An arginine, its long side chain ending in a positive charge, sat on a helix in the middle of the site that this nanobody was modelled against. The target was a methyltransferase from Endozoicomonas, possibly a single domain of it. Structures and outcomes alike were computed rather than measured, with each effect resting on how well a predicted interface scored.

Target sequence: MAIIDILPSNLSGNVMELGCGWGHLIPMLREKYPDNKIEFWERSPIPATFTRVVYGIDVKRKDFFDANYSNAELIICYLFPDGMKRIETDIIPQLPKGCWVLTHTFSLSGRKPVQVIKADDLYKTPVYLYQIL

Starting nanobody: DVQLVESGGGVVQPGGSLRLSCVASGYTIFGRYMGWYRQAPGKEREKVAHIYGIGFTFYADSAKGRFTISRDESKNTVYLQMNSLRPEDTAAYYCRAFDNDLSVIYWGQGTLVTVSS

Co-folded model of the target and the binder:
Amino acid sequence: MAIIDILPSNLSGNVMELGCGWGHLIPMLREKYPDNKIEFWERSPIPATFTRVVYGIDVKRKDFFDANYSNAELIICYLFPDGMKRIETDIIPQLPKGCWVLTHTFSLSGRKPVQVIKADDLYKTPVYLYQIL
Amino acid sequence: DVQLVESGGGVVQPGGSLRLSCVASGYTIFGRYMGWYRQAPGKEREKVAHIYGIGFTFYADSAKGRFTISRDESKNTVYLQMNSLRPEDTAAYYCRAFDNDLSVIYWGQGTLVTVSS
């Protein structure tokens, strides 16, 4: 089962990728949500510049903890455990009811996922899907 | 000001081909998210294809295998090559352009495609 298959359909609000890196997910997100606004956040300058040039998109280089989450319907993040704890304490409480959160590799410790899948990669990396209730 | 001008529409028999062009002015198309949409009489406008970045593309299911989006940066033009046309492809076809953050939307005026025997 691929990530595109577990992502929610028919979103009307913002999709946000926190830490988009080299842009690995952009083609999948553009296919799944071709008409939604998608924000891509990446603080590291070299991956952000690569992603801007290769995909022709605006990559926000600021700290995504300062972003506006009031219209978020889907958050996608891949962060190391310390970053995941910050997400859980500082971002999750800001998310609207019904917002979806997808995490790659590391889970949210205080929440039970709606679905867990294994990525199609060498390590069968876990991907966790949550919904804010 | 940004202006998008479509051309290449016309009347064609089923199984025929057409190439639509969208010439942009006031807007450099390289790397930008651009797409083709269509609207049949009495129906909502629907996406047909888009192109972005260094050449990434997307096609709606109705267009896959028959239509090809491309661009020529030297002419600041986006194309839609339409092959194996069917009566269901009859619609006004519109070019659409976005800024990199998808917050600004530009539309062309449209070009009419009619597929009939």
């Amino acid at each position: 089962m691929a990530i595109i298959d577990i992502l929610p359909s028919n979103l009307s609000g913002n999709v946000m990728e926190l830490g988009c890196g080299w842009g690995h997910l952009i083609p999948m997100l553009r296919e799944k949500y071709p008409d939604n606004k998608i924000e891509f956040w990446e603080r590291s300058p070299i991956p952000a510049t690569f992603t801007r040039v290769v995909y022709g998109i605006d990559v926000k280089r600021k700290d995504f903890f300062d972003a506006n989450y009031s219209n978020a319907e889907l958050i996608i993040c891949y962060l190391f455990p310390d970053g995941m704890k910050r997400i859980e304490t500082d971002i999750i409480p800001q998310l609207p009811k019904g917002c979806w959160v997808l995490t790659h590799t590391f889970s949210l410790s205080g929440r039970k996922p709606v679905q867990v899948i294994k990525a199609d990669d060498l390590y069968k990396t876990p991907v966790y899907l949550y919904q804010i209730l | 000001d940004v202006q998008l001008v479509e051309s290449g529409g016309g009347v064609v028999q089923p199984g025929g081909s057409l190439r639509l062009s969208c010439v942009a002015s006031g807007y450099t198309i390289f790397g930008r998210y651009m797409g083709w949409y269509r609207q049949a009489p009495g129906k909502e406008r629907e996406k047909v294809a888009h192109i972005y970045g260094i050449g990434f593309t997307f096609y709606a299911d109705s267009a896959k295998g028959r239509f090809t989006i491309s661009r020529d940066e030297s002419k600041n033009t986006v194309y839609l090559q339409m092959n194996s046309l069917r009566p269901e492809d009859t619609a006004a076809y519109y070019c659409r352009a976005f800024d990199n953050d998808l917050s600004v939307i530009y539309w062309g005026q449209g070009t009419l495609v009619t597929v009939s025997s």

Residues are numbered sequentially along each chain, without an antibody numbering scheme. The arginine was the target's Arg30, and the binder's Tyr33 and Tyr52 both leaned on it. The binder's CDR2 ran along the target's Val54 and Tyr55, making backbone hydrogen bonds through Gly53 and Ile54, while its Phe58 rested on the target's Glu31. The binder's Arg96 formed a salt bridge with Asp35 in a target loop, and its Asn100 and Asp101 reached a second loop at Asp58. Each trial was made from, and compared with, the best design so far, called the parent.

Trial 1 combined Gly31Trp in CDR1 with Tyr52Ile in CDR2, and it scored below the parent. The binder's Gly31 had only grazed the target's Tyr55 and Gly56, whereas Tyr52 had packed against Arg30 and Tyr55. The variant could not be placed reliably on the target, so its new contacts were unknown. A bulky indole may have lacked room, or the lost tyrosine ring may have mattered.

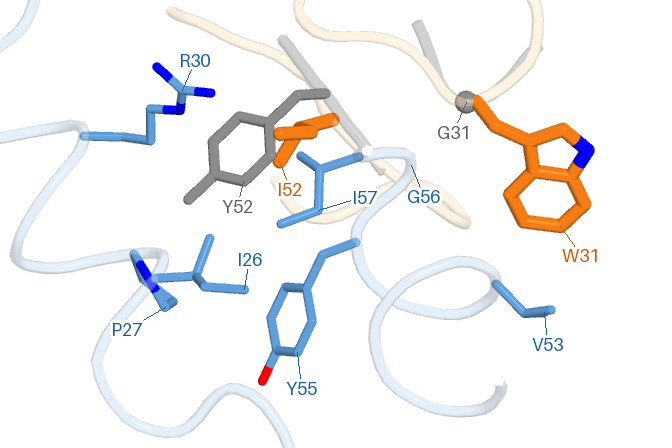
Gly31Trp and Tyr52Ile near the target's Arg30, Tyr55 and Gly56, with old side chains in gray, new ones in orange and target residues in blue. In every panel, a dashed line is a polar contact in that particular model; only those that persist from model to model count as bonds in the text.

Trial 2 made Tyr52Ile alone, which underperformed in silico. Again the docking was uncertain. An aromatic ring offers a broad face to an arginine or another ring, and a shorter, branched isoleucine cannot cover the same area. That may have been the cost in this background. The starting design remained the parent.

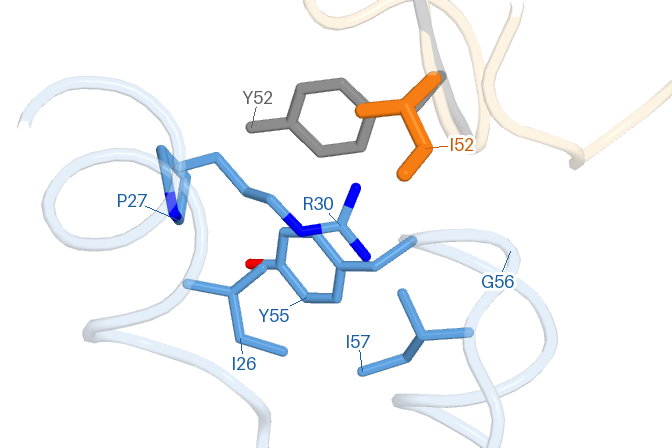
Tyr52Ile laid onto the parent's pose, beside the target's Pro27, Arg30 and Tyr55.

Trial 3 paired Tyr52Ile with Ile105Thr in CDR3, and predicted affinity was higher. The binder's Ile52 now packed on the target's Pro27, a nonpolar partner suited to an aliphatic side chain. Its His50 gained contact with the target's Glu31, and its Phe98 with Arg30 and Asp35. In exchange, the binder's Tyr33, Tyr37 and Lys47 gave up their interactions with the target's Pro34 and Asp35.

Neither residue at position 105 touched the target consistently, yet the threonine was all that separated this variant from that of trial 2. The contacts did not explain how it acted, although an indirect effect on CDR3 was possible. Both edits were carried forward, showing that an edit that loses alone can belong to a better pair.

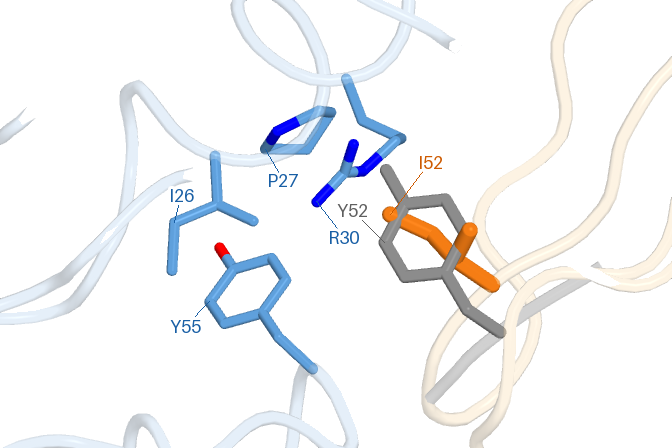
Tyr52Ile with the target's Ile26, Pro27, Arg30 and Tyr55.

Trial 4 introduced Ser103Ala in CDR3 and was computed to be unfavorable. The serine had just brushed the target's Lys37, and the alanine packed against it. Elsewhere, however, the binder's His50 lost the target's Glu31, and its Phe56 lost Pro27. The closer contact at one edge may have come at the expense of the fit along CDR2.

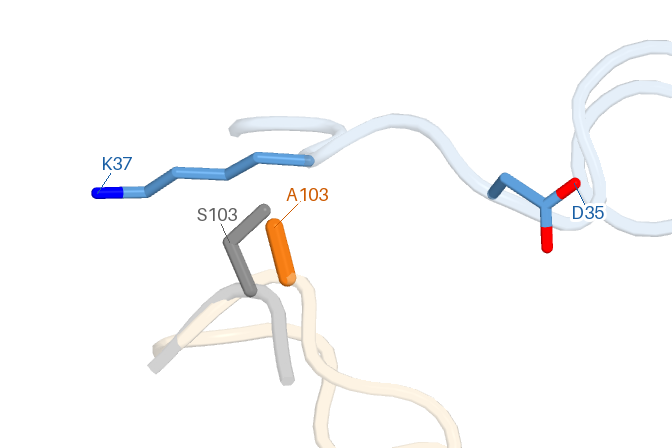
Ser103Ala near the target's Asp35 and Lys37.

Trial 5 made Asn100Thr and Ser103Pro, both in CDR3, and scored far below the parent. The binder's Asn100 had been hydrogen bonded to the target's Arg30 and to the backbone of Ile38, work that suits an amide able both to donate and to accept. No dependable pose emerged for the variant. Threonine has a shorter reach, and proline restricts the backbone, so either edit could have disturbed the loop.

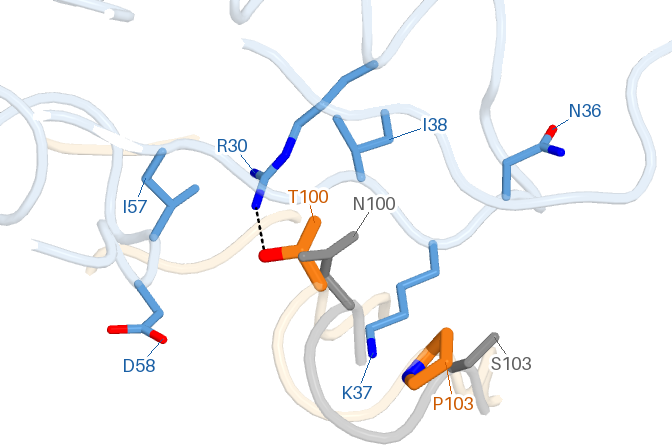
Asn100Thr and Ser103Pro with the target's Arg30, Lys37 and Ile38.

With Phe56Leu and Asn100Glu in trial 6, predicted affinity was much lower. The binder's Phe56, in CDR2, had spread across the target's Pro27, Val54 and Tyr55, a surface that leucine would probably cover less fully. Glutamate at position 100 might have paired with the target's Arg30, but it is longer than asparagine and has no side-chain hydrogen bond donor. The model left the complex unresolved, and neither edit could be singled out.

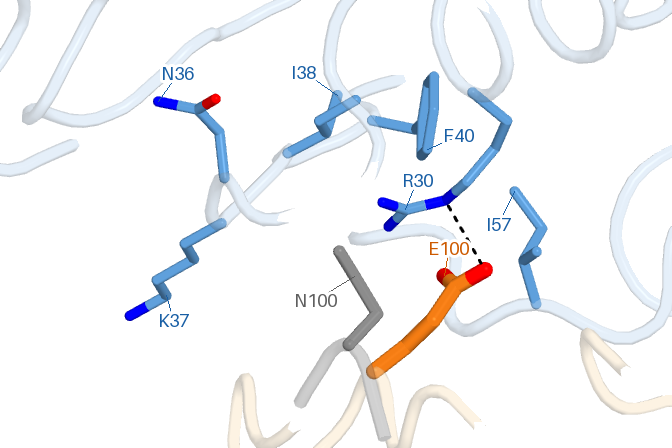
Asn100Glu among the target's Arg30, Ile38, Phe40 and Ile57.

Trial 7 tested Phe56Tyr, which underperformed by a wide margin in silico. The edit added only a hydroxyl to the binder ring lying on the target's Pro27, Val54 and Tyr55, yet no convincing arrangement was found. That largely nonpolar patch may have offered the hydroxyl neither space nor a hydrogen bond partner.

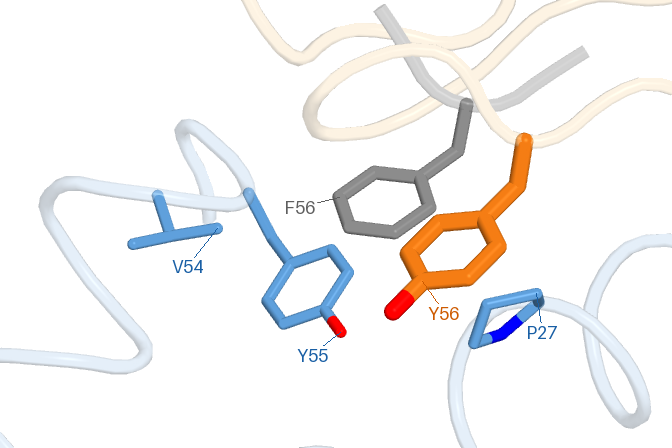
Phe56Tyr against the target's Pro27, Val54 and Tyr55.

Trial 8 placed Gly53Pro in CDR2 and was computed to be strongly unfavorable. In the parent, this glycine skimmed the target's Val54, Tyr55 and Gly56, while the variant's position could not be established. Glycine allows close approach and backbone angles that other residues resist. Proline adds bulk and rigidity, and may have been unable to follow the same path.

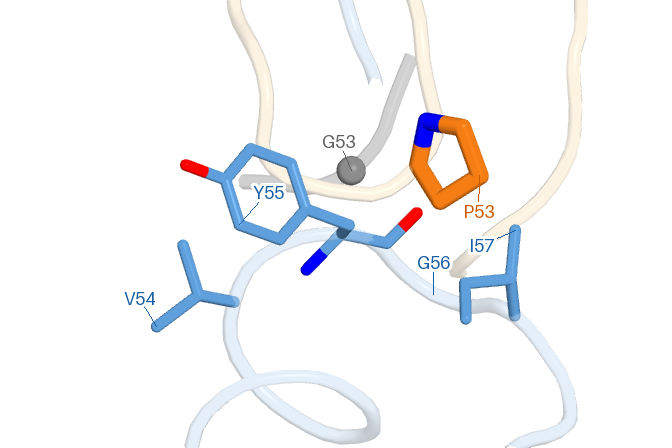
Gly53Pro laid onto the parent's pose, next to the target's Val54, Tyr55 and Gly56.

Trial 9 brought together Gly31Ser and Phe58Arg, and the pair scored well below the parent. The binder's Gly31 had lain lightly against the target's Tyr55 and Gly56, and its Phe58 had packed on Glu31. An arginine facing a glutamate suggests a salt bridge, but the prediction gave no trustworthy complex in which to find one. The loss of the flat ring or crowding at position 31 could each have been responsible.

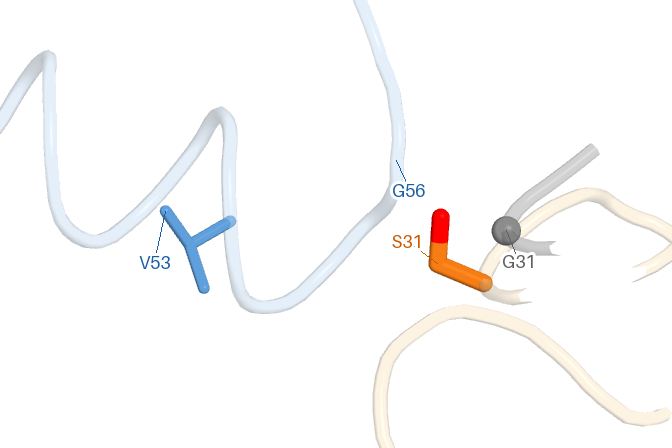
Gly31Ser near the target's Val53 and Gly56.

Asn100Ala and Asp101Lys made up trial 10, and predicted affinity fell sharply. Alanine could not supply the side-chain hydrogen bonds that the binder's Asn100 had made with the target's Arg30 and Ile38. The binder's Asp101 had sat near the target's Asp58, like charge against like, so lysine might have relieved a repulsion. With the docking in doubt, there was no sign of such a benefit.

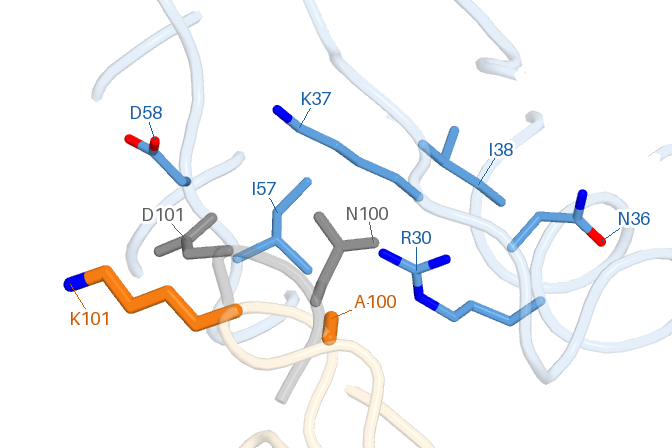
Asn100Ala and Asp101Lys with the target's Arg30, Ile38 and Asp58.

Trial 11 combined Gly53Met with Phe98Trp and greatly underperformed the parent in silico. The binder's Phe98, in CDR3, had nestled against the target's Arg30, Asp35 and Asn36, and its Gly53 had passed close to Val54, Tyr55 and Gly56. Both edits added volume, and the variant found no settled position. Crowding was a plausible cause at either site.

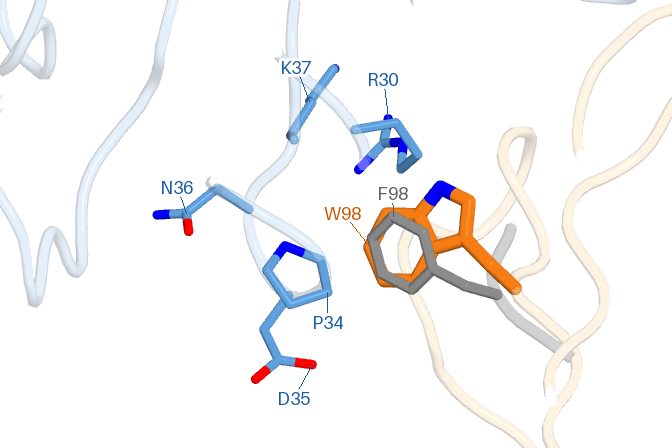
Phe98Trp laid onto the parent's pose, by the target's Arg30, Asp35 and Asn36.

In trial 12, the single edit Asn100Gln was computed to be highly unfavorable. Glutamine kept the amide but moved it out by one methylene, and the modelled complex became unreliable. This suggested that bridging the target's Arg30 and the Ile38 backbone required asparagine's length as well as its chemistry, a reading consistent with the threonine, glutamate and alanine variants.

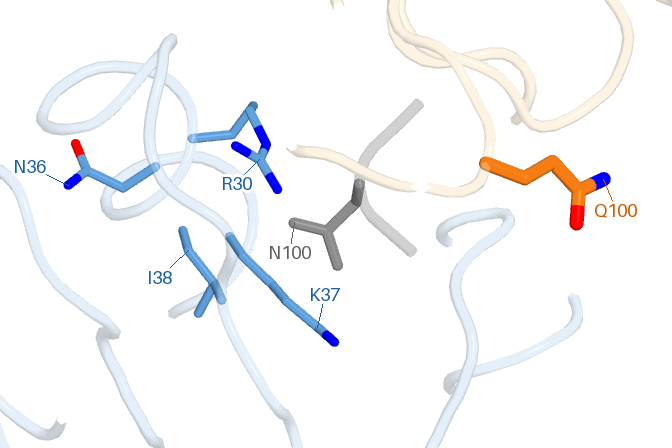
Asn100Gln laid onto the parent's pose, with the target's Arg30, Lys37 and Ile38.

Trial 13 made Asp101Arg alone and scored far below the parent. Like the earlier lysine, arginine reversed the binder's charge near the target's Asp58, and again no clear binding mode resulted. Charge matching did not explain this outcome. The short aspartate may have helped shape CDR3, or a long cation may have been unwelcome near the target's Lys37.

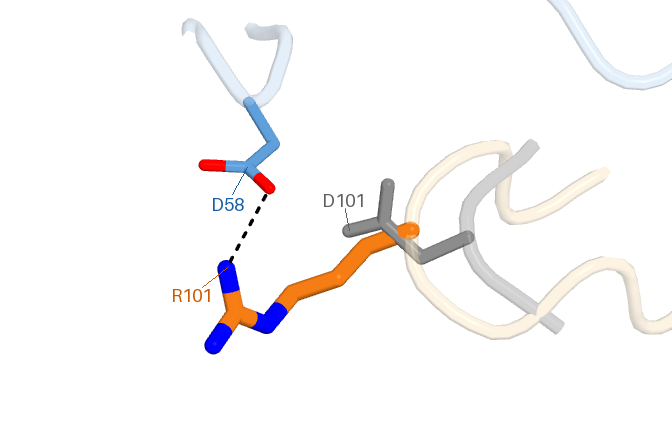
Asp101Arg and the target's Asp58.

Trial 14 introduced Ser103Gly, which outperformed the parent by a large margin in silico. Glycine made only the same glancing contact with the target's Lys37 that serine had, and the binder's Ile54 stopped packing on the target's Val54. The contacts therefore did not account for the gain. Since alanine had been unfavorable here and proline had belonged to a losing pair, the loop may have preferred backbone freedom or the absence of a side chain. This variant became the parent.

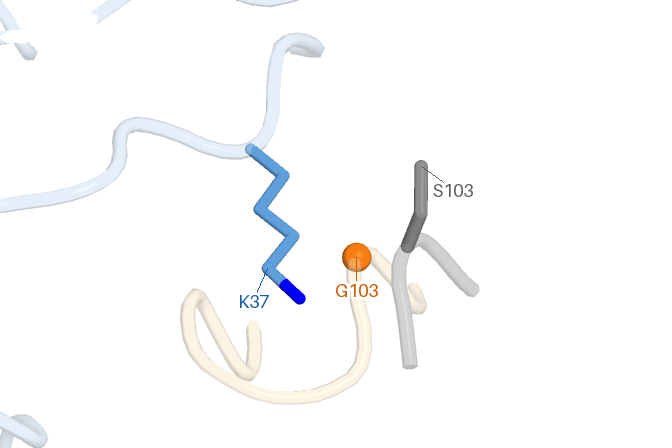
Ser103Gly beside the target's Lys37.

For Phe30Leu and His50Asn in trial 15, predicted affinity was far lower. The binder's Phe30 had grazed the target's Val53 and Gly56, and its His50 had packed on Glu31, but neither smaller replacement kept a stable contact. The binder's Lys47 gained a salt bridge with the target's Glu31, and its Ile54 regained packing and a backbone hydrogen bond with Val54. Meanwhile, the binder's Arg32 lost its hydrogen bond and packing at the target's Gly56, and its Ile52 left Pro27. The new interactions apparently did not compensate, and the parent was kept.

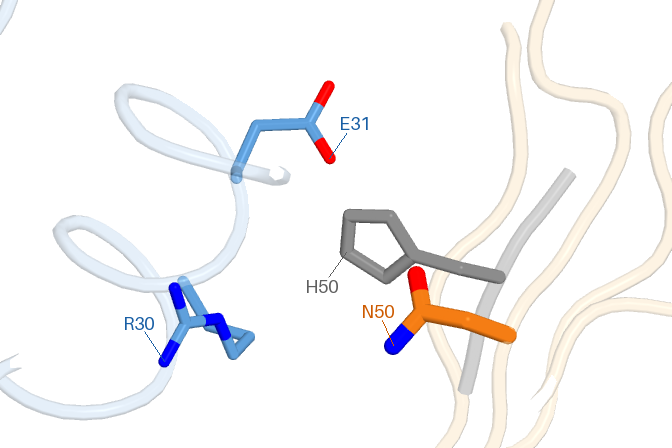
His50Asn with the target's Arg30 and Glu31.

Trial 16 paired Tyr33Leu in CDR1 with Ile54Pro in CDR2, and it scored above the parent. The binder's Leu33 packed on the target's Arg30 as the tyrosine had, presumably against the arginine's aliphatic stem. Where the binder's Ile54 had scarcely met the target's Val54, Pro54 packed on both Val54 and Tyr55, and the binder's Asn100 added contact with the target's Ile57. A compact nonpolar ring may have suited this patch and steadied CDR2, although the gain could not be assigned to either edit. Both were carried forward.

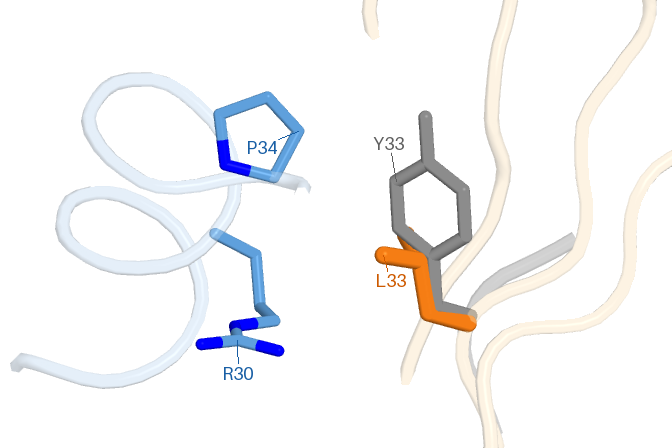
Tyr33Leu near the target's Arg30 and Pro34.

The design from trial 16 was the best overall. It carried Tyr33Leu, Tyr52Ile, Ile54Pro, Ser103Gly and Ile105Thr, scored far above the starting nanobody, and had a confidently predicted interface.

Final nanobody: DVQLVESGGGVVQPGGSLRLSCVASGYTIFGRLMGWYRQAPGKEREKVAHIIGPGFTFYADSAKGRFTISRDESKNTVYLQMNSLRPEDTAAYYCRAFDNDLGVTYWGQGTLVTVSS

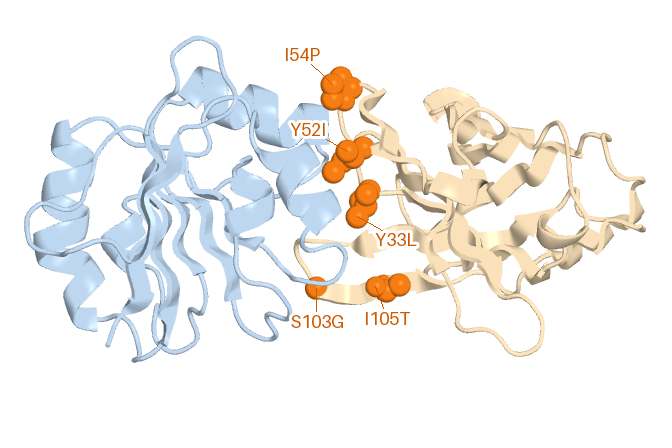
The whole final complex, with the target in pale blue, the binder in pale orange and the side chains that differ from the start as orange spheres.

On the target's helices, the predictions favored nonpolar and aromatic cover. The binder's Leu33, Ile52 and Phe98 surrounded the target's Arg30, with Ile52 accepted only once Thr105 was present. The binder's Pro54 lay on Val54 and Tyr55, its Phe56 on Pro27, its Phe30 on Val53, and the rings of its His50 and Phe58 on Glu31.

Around the target's loops, the favored contacts were more polar. The binder's Arg96 formed a salt bridge with Asp35, and its Arg32 hydrogen bonded to the backbone of Gly56. Its Asn100 bonded to the backbone of Ile38, while its Asp101 made hydrogen bonds involving backbone at Lys37 and Asp58.

Single edits in the binder argued for glycine at 103 and against a hydroxyl on Phe56, a proline at 53, a longer amide at 100 or an arginine at 101. Paired edits cautioned, less directly, against enlarging Gly31 or Phe98 and against removing the rings at 30, 50 and 58. Overall, the predictions favored close-fitting side chains and small, well-placed polar groups over added bulk or charges that merely looked complementary.